Side-chain edits in a minibinder against a bacterial HepT-like protein

A phenylalanine lies on a helix of the target, a bacterial HepT-like domain-containing protein. With a neighbouring glycine and a nearby valine it forms a nonpolar patch, bordered by a loop and by charged side chains. The binder is a helical protein of 64 residues.

Target sequence: MNGRYLTLAGRIRRDLKDLETVVQRSQDIWKQYETSQNDQFLDAVALNLHSFYTGIERILESIAEISDGYQPTGKSWHRELLLQLASEVSGIRPPVLSDSLLKALDQYRGFRHVVRNIYTFRLEANQISPLIDQLSTTYQNCQIELLQFADFLEETGTST

Starting binder sequence: MSGMTREEKIKLLLSLFFARWGEGFAKGMAKHDFTDEEIDDIIEELSENEELLAKALEIEKEHY

Each trial edits the running best, initially the starting design, and is compared with it. All structures are computed, and calculation rather than experiment decides whether an edit strengthens binding, weakens it or leaves it alone.

Trial 1 makes the edit Lys31Met, and predicted affinity falls sharply. Lys31, in the binder's second helix, lies against target Glu124 and forms a salt bridge with it. Methionine has a similar shape but no charge, and the variant cannot be placed reliably on the target, which suggests that the charge matters.

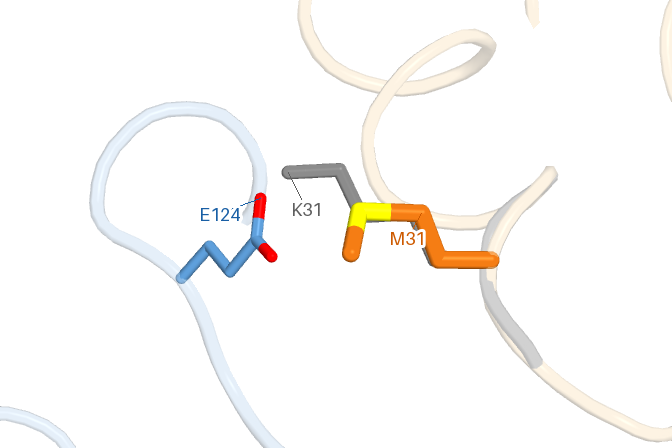
Lys31Met overlaid on the earlier pose, with the old side chain gray, the new one orange and target Glu124 blue. Throughout, dashed lines are the polar contacts of just the one model drawn; the text counts only contacts that most of the models share.

Trial 2, Gly24Leu + Asp41Leu, has a strongly negative predicted effect. Binder Gly24, in the second helix, only grazes target Asn126, while Asp41, in the third, hydrogen-bonds to target His113. No dependable complex emerges with the leucines. Crowding at one position or a lost bond at the other could be responsible.

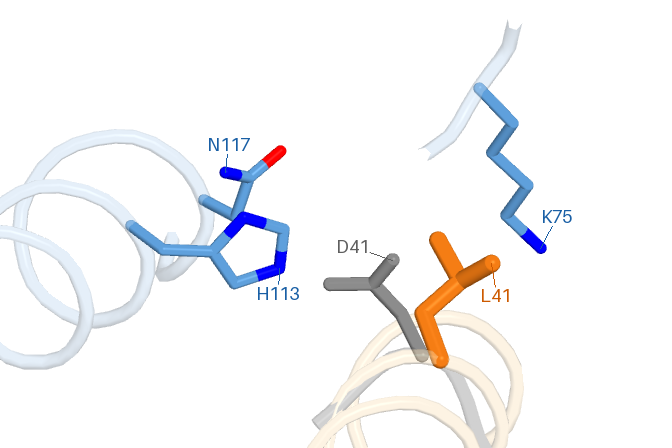
Asp41Leu overlaid on the earlier pose, near target Lys75, His113 and Asn117.

Trial 3 takes Asp41Leu alone, and computed binding goes down steeply. The binder's placement is again uncertain, probably because leucine cannot hydrogen-bond to target His113. This edit suffices for a large loss, leaving the effect of Gly24Leu unknown.

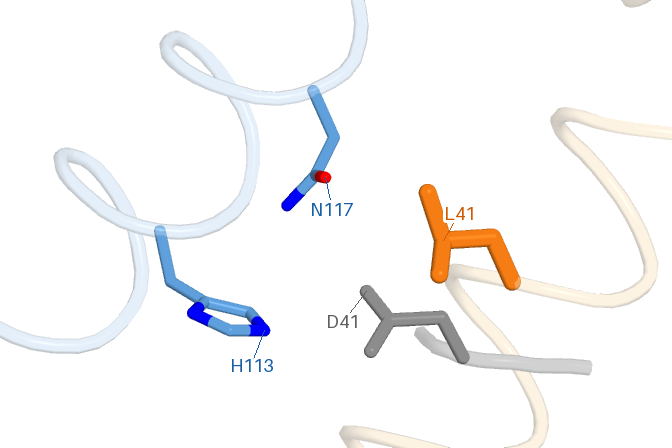
Asp41Leu beside target His113 and Asn117.

With Arg20Lys in trial 4, predicted affinity rises greatly. Arg20, in the binder's first helix, touches target Asp106 and Gln107, forming a salt bridge with Asp106 and a hydrogen bond to its backbone. Lysine keeps the bridge, gives up that bond and makes a backbone hydrogen bond with Gln107. Binder Trp21 also gains a bond to Gln107, while losing touch with target Pro130. The smaller charged group may let both residues settle against Gln107. Lys20 is carried forward.

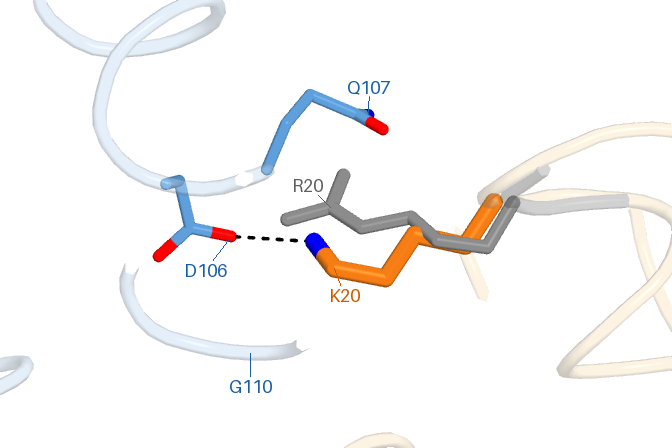
Arg20Lys with target Asp106, Gln107 and Gly110.

Trial 5 combines His32Glu + Glu48Thr, and computed binding drops far below the running best. His32, in a binder loop, rests on target Ile118, and Glu48, in the third helix, hydrogen-bonds to target Ser76. The variant has no well-defined bound position. A carboxylate beside a nonpolar side chain may be costly, but the two edits cannot be separated.

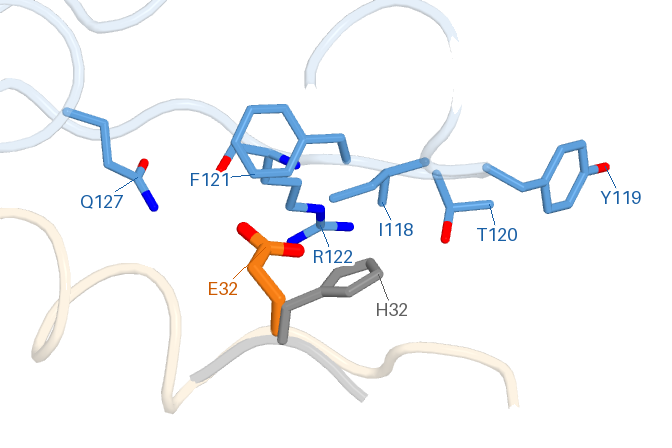
His32Glu overlaid on the earlier pose, with target Ile118 through Arg122 and Gln127.

In trial 6, Asn49Asp has a positive predicted effect. Asn49, in a binder loop, just brushes target Arg79. The aspartate sits near target Asp106, a like charge that should repel it, so the contacts do not explain the gain. Asp49 joins Lys20 in the running best.

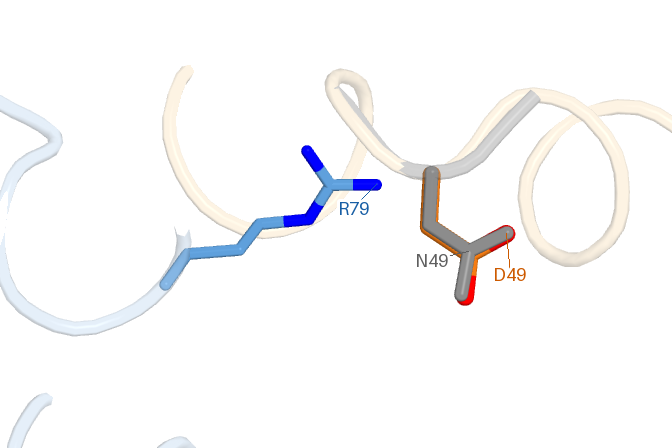
Asn49Asp near target Arg79.

Trial 7 is Asp49Tyr, and predicted affinity falls a long way. Tyrosine removes the like charge near target Asp106, yet no convincing complex results. Since asparagine and aspartate both fit here, the ring may be too bulky.

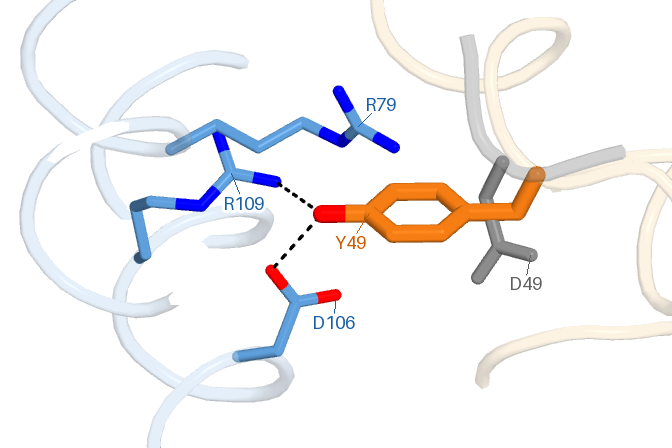
Asp49Tyr with target Arg79, Asp106 and Arg109.

Asp41Asn, in trial 8, leaves computed binding about level. Asparagine keeps the hydrogen bond to target His113 and adds contact with target Asn117. Taken with the leucine result, this suggests that the position needs hydrogen bonding more than charge. The running best retains Asp41.

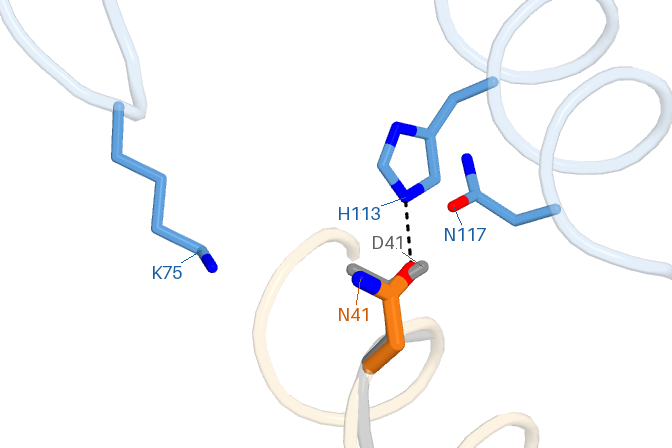
Asp41Asn with target Lys75, His113 and Asn117.

Trial 9 introduces Phe25Ile, with a large negative predicted effect. Phe25, in the binder's second helix, presses against target Phe111 and Gln127. Isoleucine is also nonpolar, but gives no reliable fit. Its short, branched side chain presumably cannot replace the ring's reach and flat face.

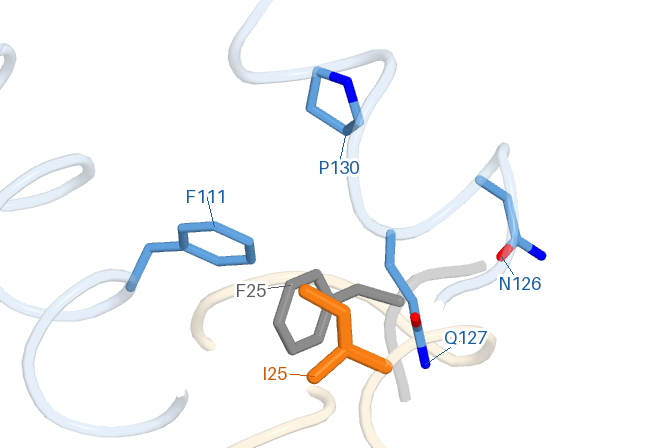
Phe25Ile among target Phe111, Asn126, Gln127 and Pro130.

In trial 10, Met29Asn sends computed binding sharply down. One helical turn beyond Phe25, binder Met29 reaches target Phe121 and Gln127. With asparagine the bound arrangement is unresolved. A short polar amide is probably a poor substitute for a flexible nonpolar chain against an aromatic ring.

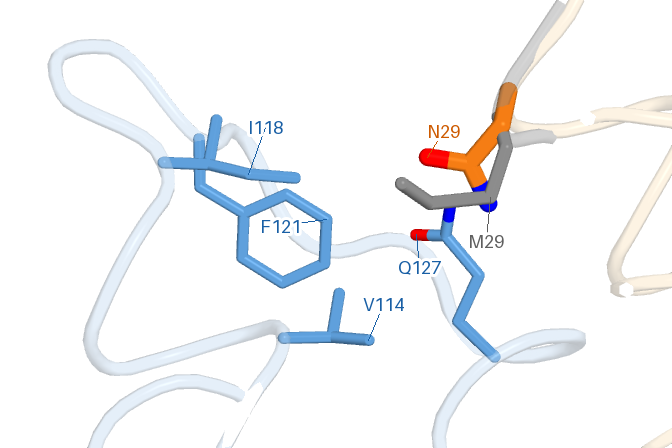
Met29Asn overlaid on the earlier pose, with target Val114, Ile118, Phe121 and Gln127.

Trial 11 makes Glu38Ala, and the predicted effect is roughly neutral. Glu38, in the binder's third helix, touches target Ile118 and hydrogen-bonds to the backbone of target Tyr119, whereas alanine touches target Asn117. Elsewhere, binder Trp21 regains target Pro130, binder His32 bonds to target Gln127, binder Met29 shifts from target Phe121 to Val114, and binder Ile42 leaves Ile118. Gains and losses seem to cancel, and Glu38 stays.

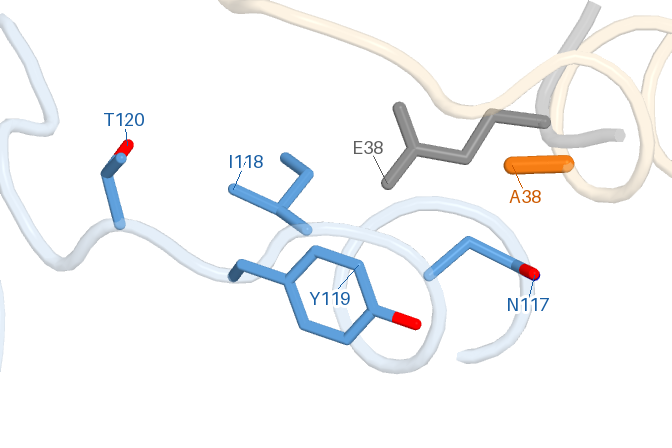
Glu38Ala beside target Asn117, Ile118, Tyr119 and Thr120.

With Ile42Gln in trial 12, predicted affinity falls steeply. Ile42, in the binder's third helix, makes a hydrophobic contact with target Ile118. The glutamine variant cannot be positioned with confidence, perhaps because its amide would shed water without finding a bonding partner.

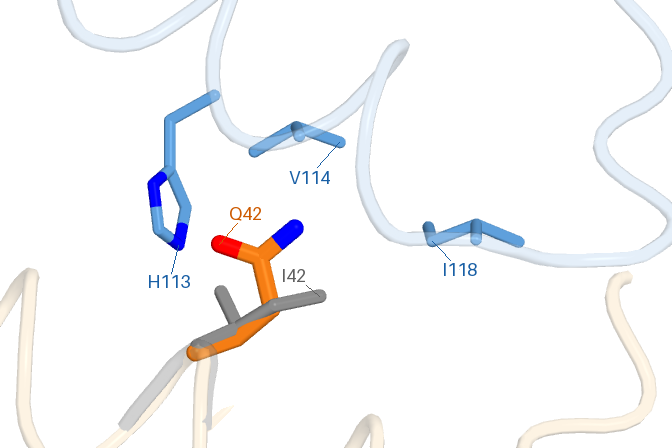
Ile42Gln overlaid on the earlier pose, with target His113, Val114 and Ile118.

Trial 13, Phe25Gly, brings computed binding far down. The ring that meets target Phe111 and Gln127 is gone, and no trustworthy complex remains. Glycine may also loosen the helix, but the missing ring is the explanation that fits isoleucine too.

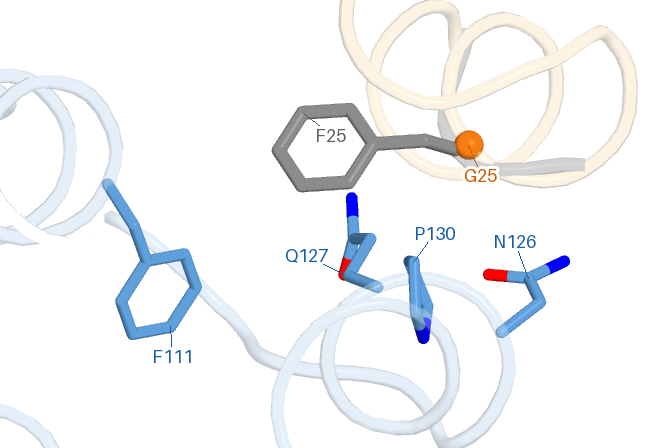
Phe25Gly overlaid on the earlier pose, with target Phe111, Asn126, Gln127 and Pro130.

Trial 14 pairs Glu45Asp + Glu48Ala in the third helix, and predicted affinity rises. Binder Asp45 preserves the salt bridge to target Arg109 and the contact with target His113. Ala48 loses the hydrogen bond to target Ser76 but retains the packing and backbone hydrogen bond with target Arg79.

Binder Trp21 and Ile42 gain contact with target Pro130 and Val114 respectively, and binder Asp41 bonds to target Asn117. Binder Asp49 is no longer close to target Asp106, though binder Glu38 loses its bond to target Tyr119. Shorter side chains may let the helix seat more snugly, but neither edit can be credited alone. Both are carried forward.

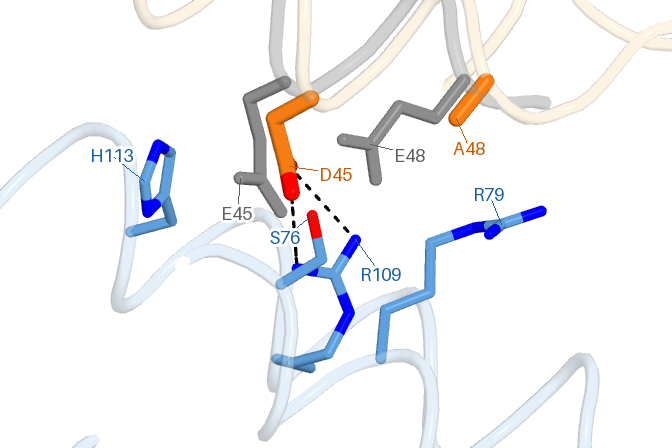
Glu45Asp + Glu48Ala with target Ser76, Arg79, Arg109 and His113.

For Ile42Tyr, in trial 15, the predicted effect is strongly negative. Isoleucine nestles against target Val114 and Ile118, whereas tyrosine lies on target His113 and bonds to its backbone. Some new contacts appear elsewhere, but binder Lys20 and Asp41 lose their hydrogen bonds to target Gln107 and His113, and binder Phe34 leaves Ile118. Like glutamine, tyrosine seems too long and polar for this spot.

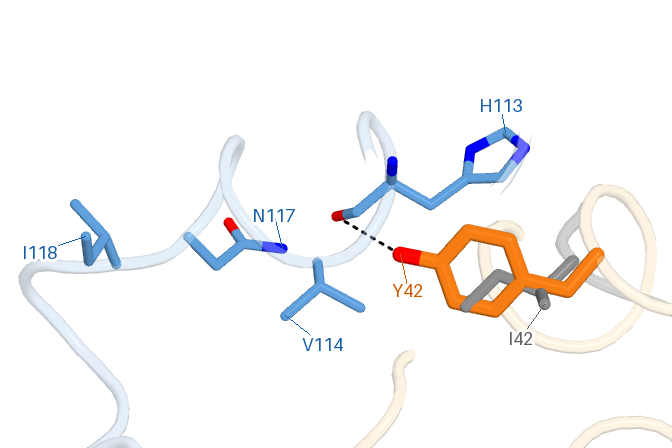
Ile42Tyr with target His113, Val114, Asn117 and Ile118.

Trial 16 makes Trp21Phe + Gly24Asp, and predicted affinity falls greatly. Binder Trp21 covers target Gly110, Phe111, Val114 and Pro130 and hydrogen-bonds to Gln107. Phenylalanine, smaller and without a ring nitrogen, touches only Gln107, Gly110 and Phe111. Asp24 replaces glycine's backbone hydrogen bond to target Asn126 with simple contact. Other polar contacts come and go, and either edit could account for the decline.

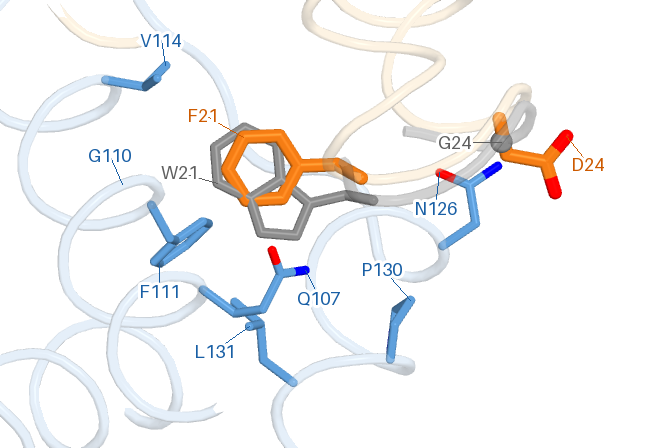
Trp21Phe + Gly24Asp with target Gln107, Gly110, Phe111, Val114, Asn126, Pro130 and Leu131.

In trial 17, Gly24Gln + Gly28Gln drives computed binding steeply down. Both glycines lie in the binder's second helix, Gly24 bonded to target Asn126 and Gly28 skimming target Glu124 and Gln127. The variant finds no secure placement. There may be too little room for long side chains at one or both positions.

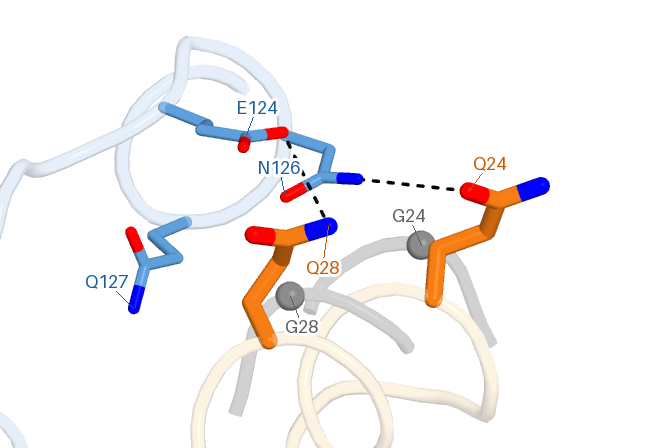
Gly24Gln + Gly28Gln with target Glu124, Asn126 and Gln127.

Trial 18 is Lys31Arg + Ala48Leu, and predicted affinity holds about steady. Binder Arg31 keeps the salt bridge to target Glu124, and Leu48 meets target Arg79 as alanine does. Together with the methionine result, this suggests that positive charge is what counts at position 31. Neither edit is kept.

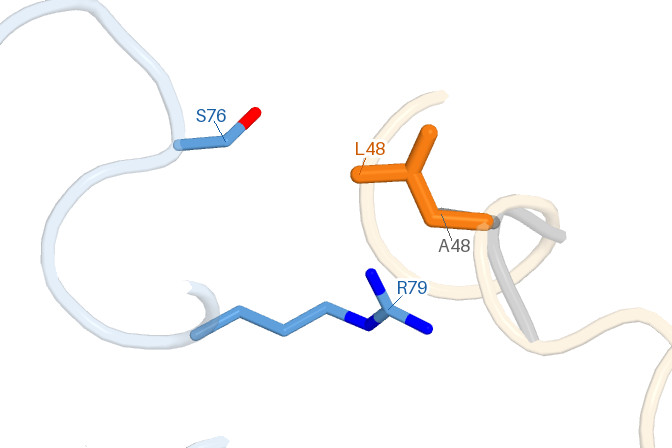
Ala48Leu beside target Ser76 and Arg79.

The best design overall is that of trial 14, carrying Arg20Lys + Glu45Asp + Glu48Ala + Asn49Asp. Its interface is modelled with confidence, and its predicted binding is far stronger than that of the starting design.

Final binder sequence: MSGMTREEKIKLLLSLFFAKWGEGFAKGMAKHDFTDEEIDDIIEDLSADEELLAKALEIEKEHY

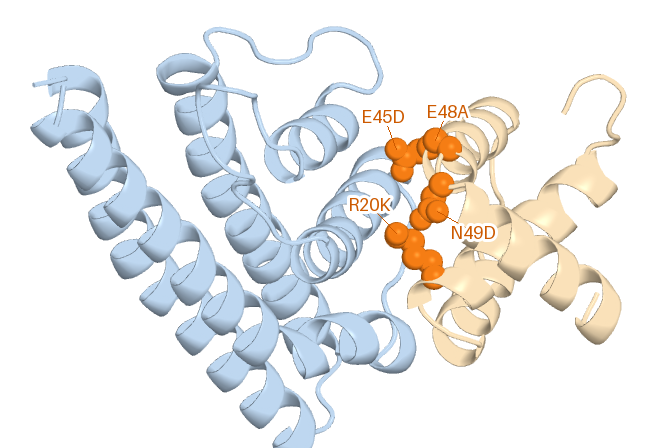
The final complex, with the target pale blue, the binder pale orange and side chains that differ from the start as orange spheres.

Against this target, the predictions favor a closely fitted nonpolar core. That means aromatic Phe25 on target Phe111, flexible Met29 on target Val114 and Phe121, and compact Ile42 on target Val114 and Ile118. Binder Trp21 probably belongs in this group, although it is never edited alone.

Around the core, they favor lysine at binder position 20 for target Asp106 and Gln107, a positive charge at 31 for target Glu124, and a small hydrogen-bonding side chain at 41 for target His113. Binder Asp45, facing target Arg109, is favored together with Ala48, and aspartate is preferred at 49 for reasons that remain unclear. Positions 38 and 48 appear more forgiving. The predictions argue against nonpolar replacements at 31 and 41, loss of the ring at 25, polar replacements at 29 and 42, and a large ring at 49. Less certainly, because the evidence comes from paired edits, they also favor leaving binder Gly24, Gly28 and His32 as they are.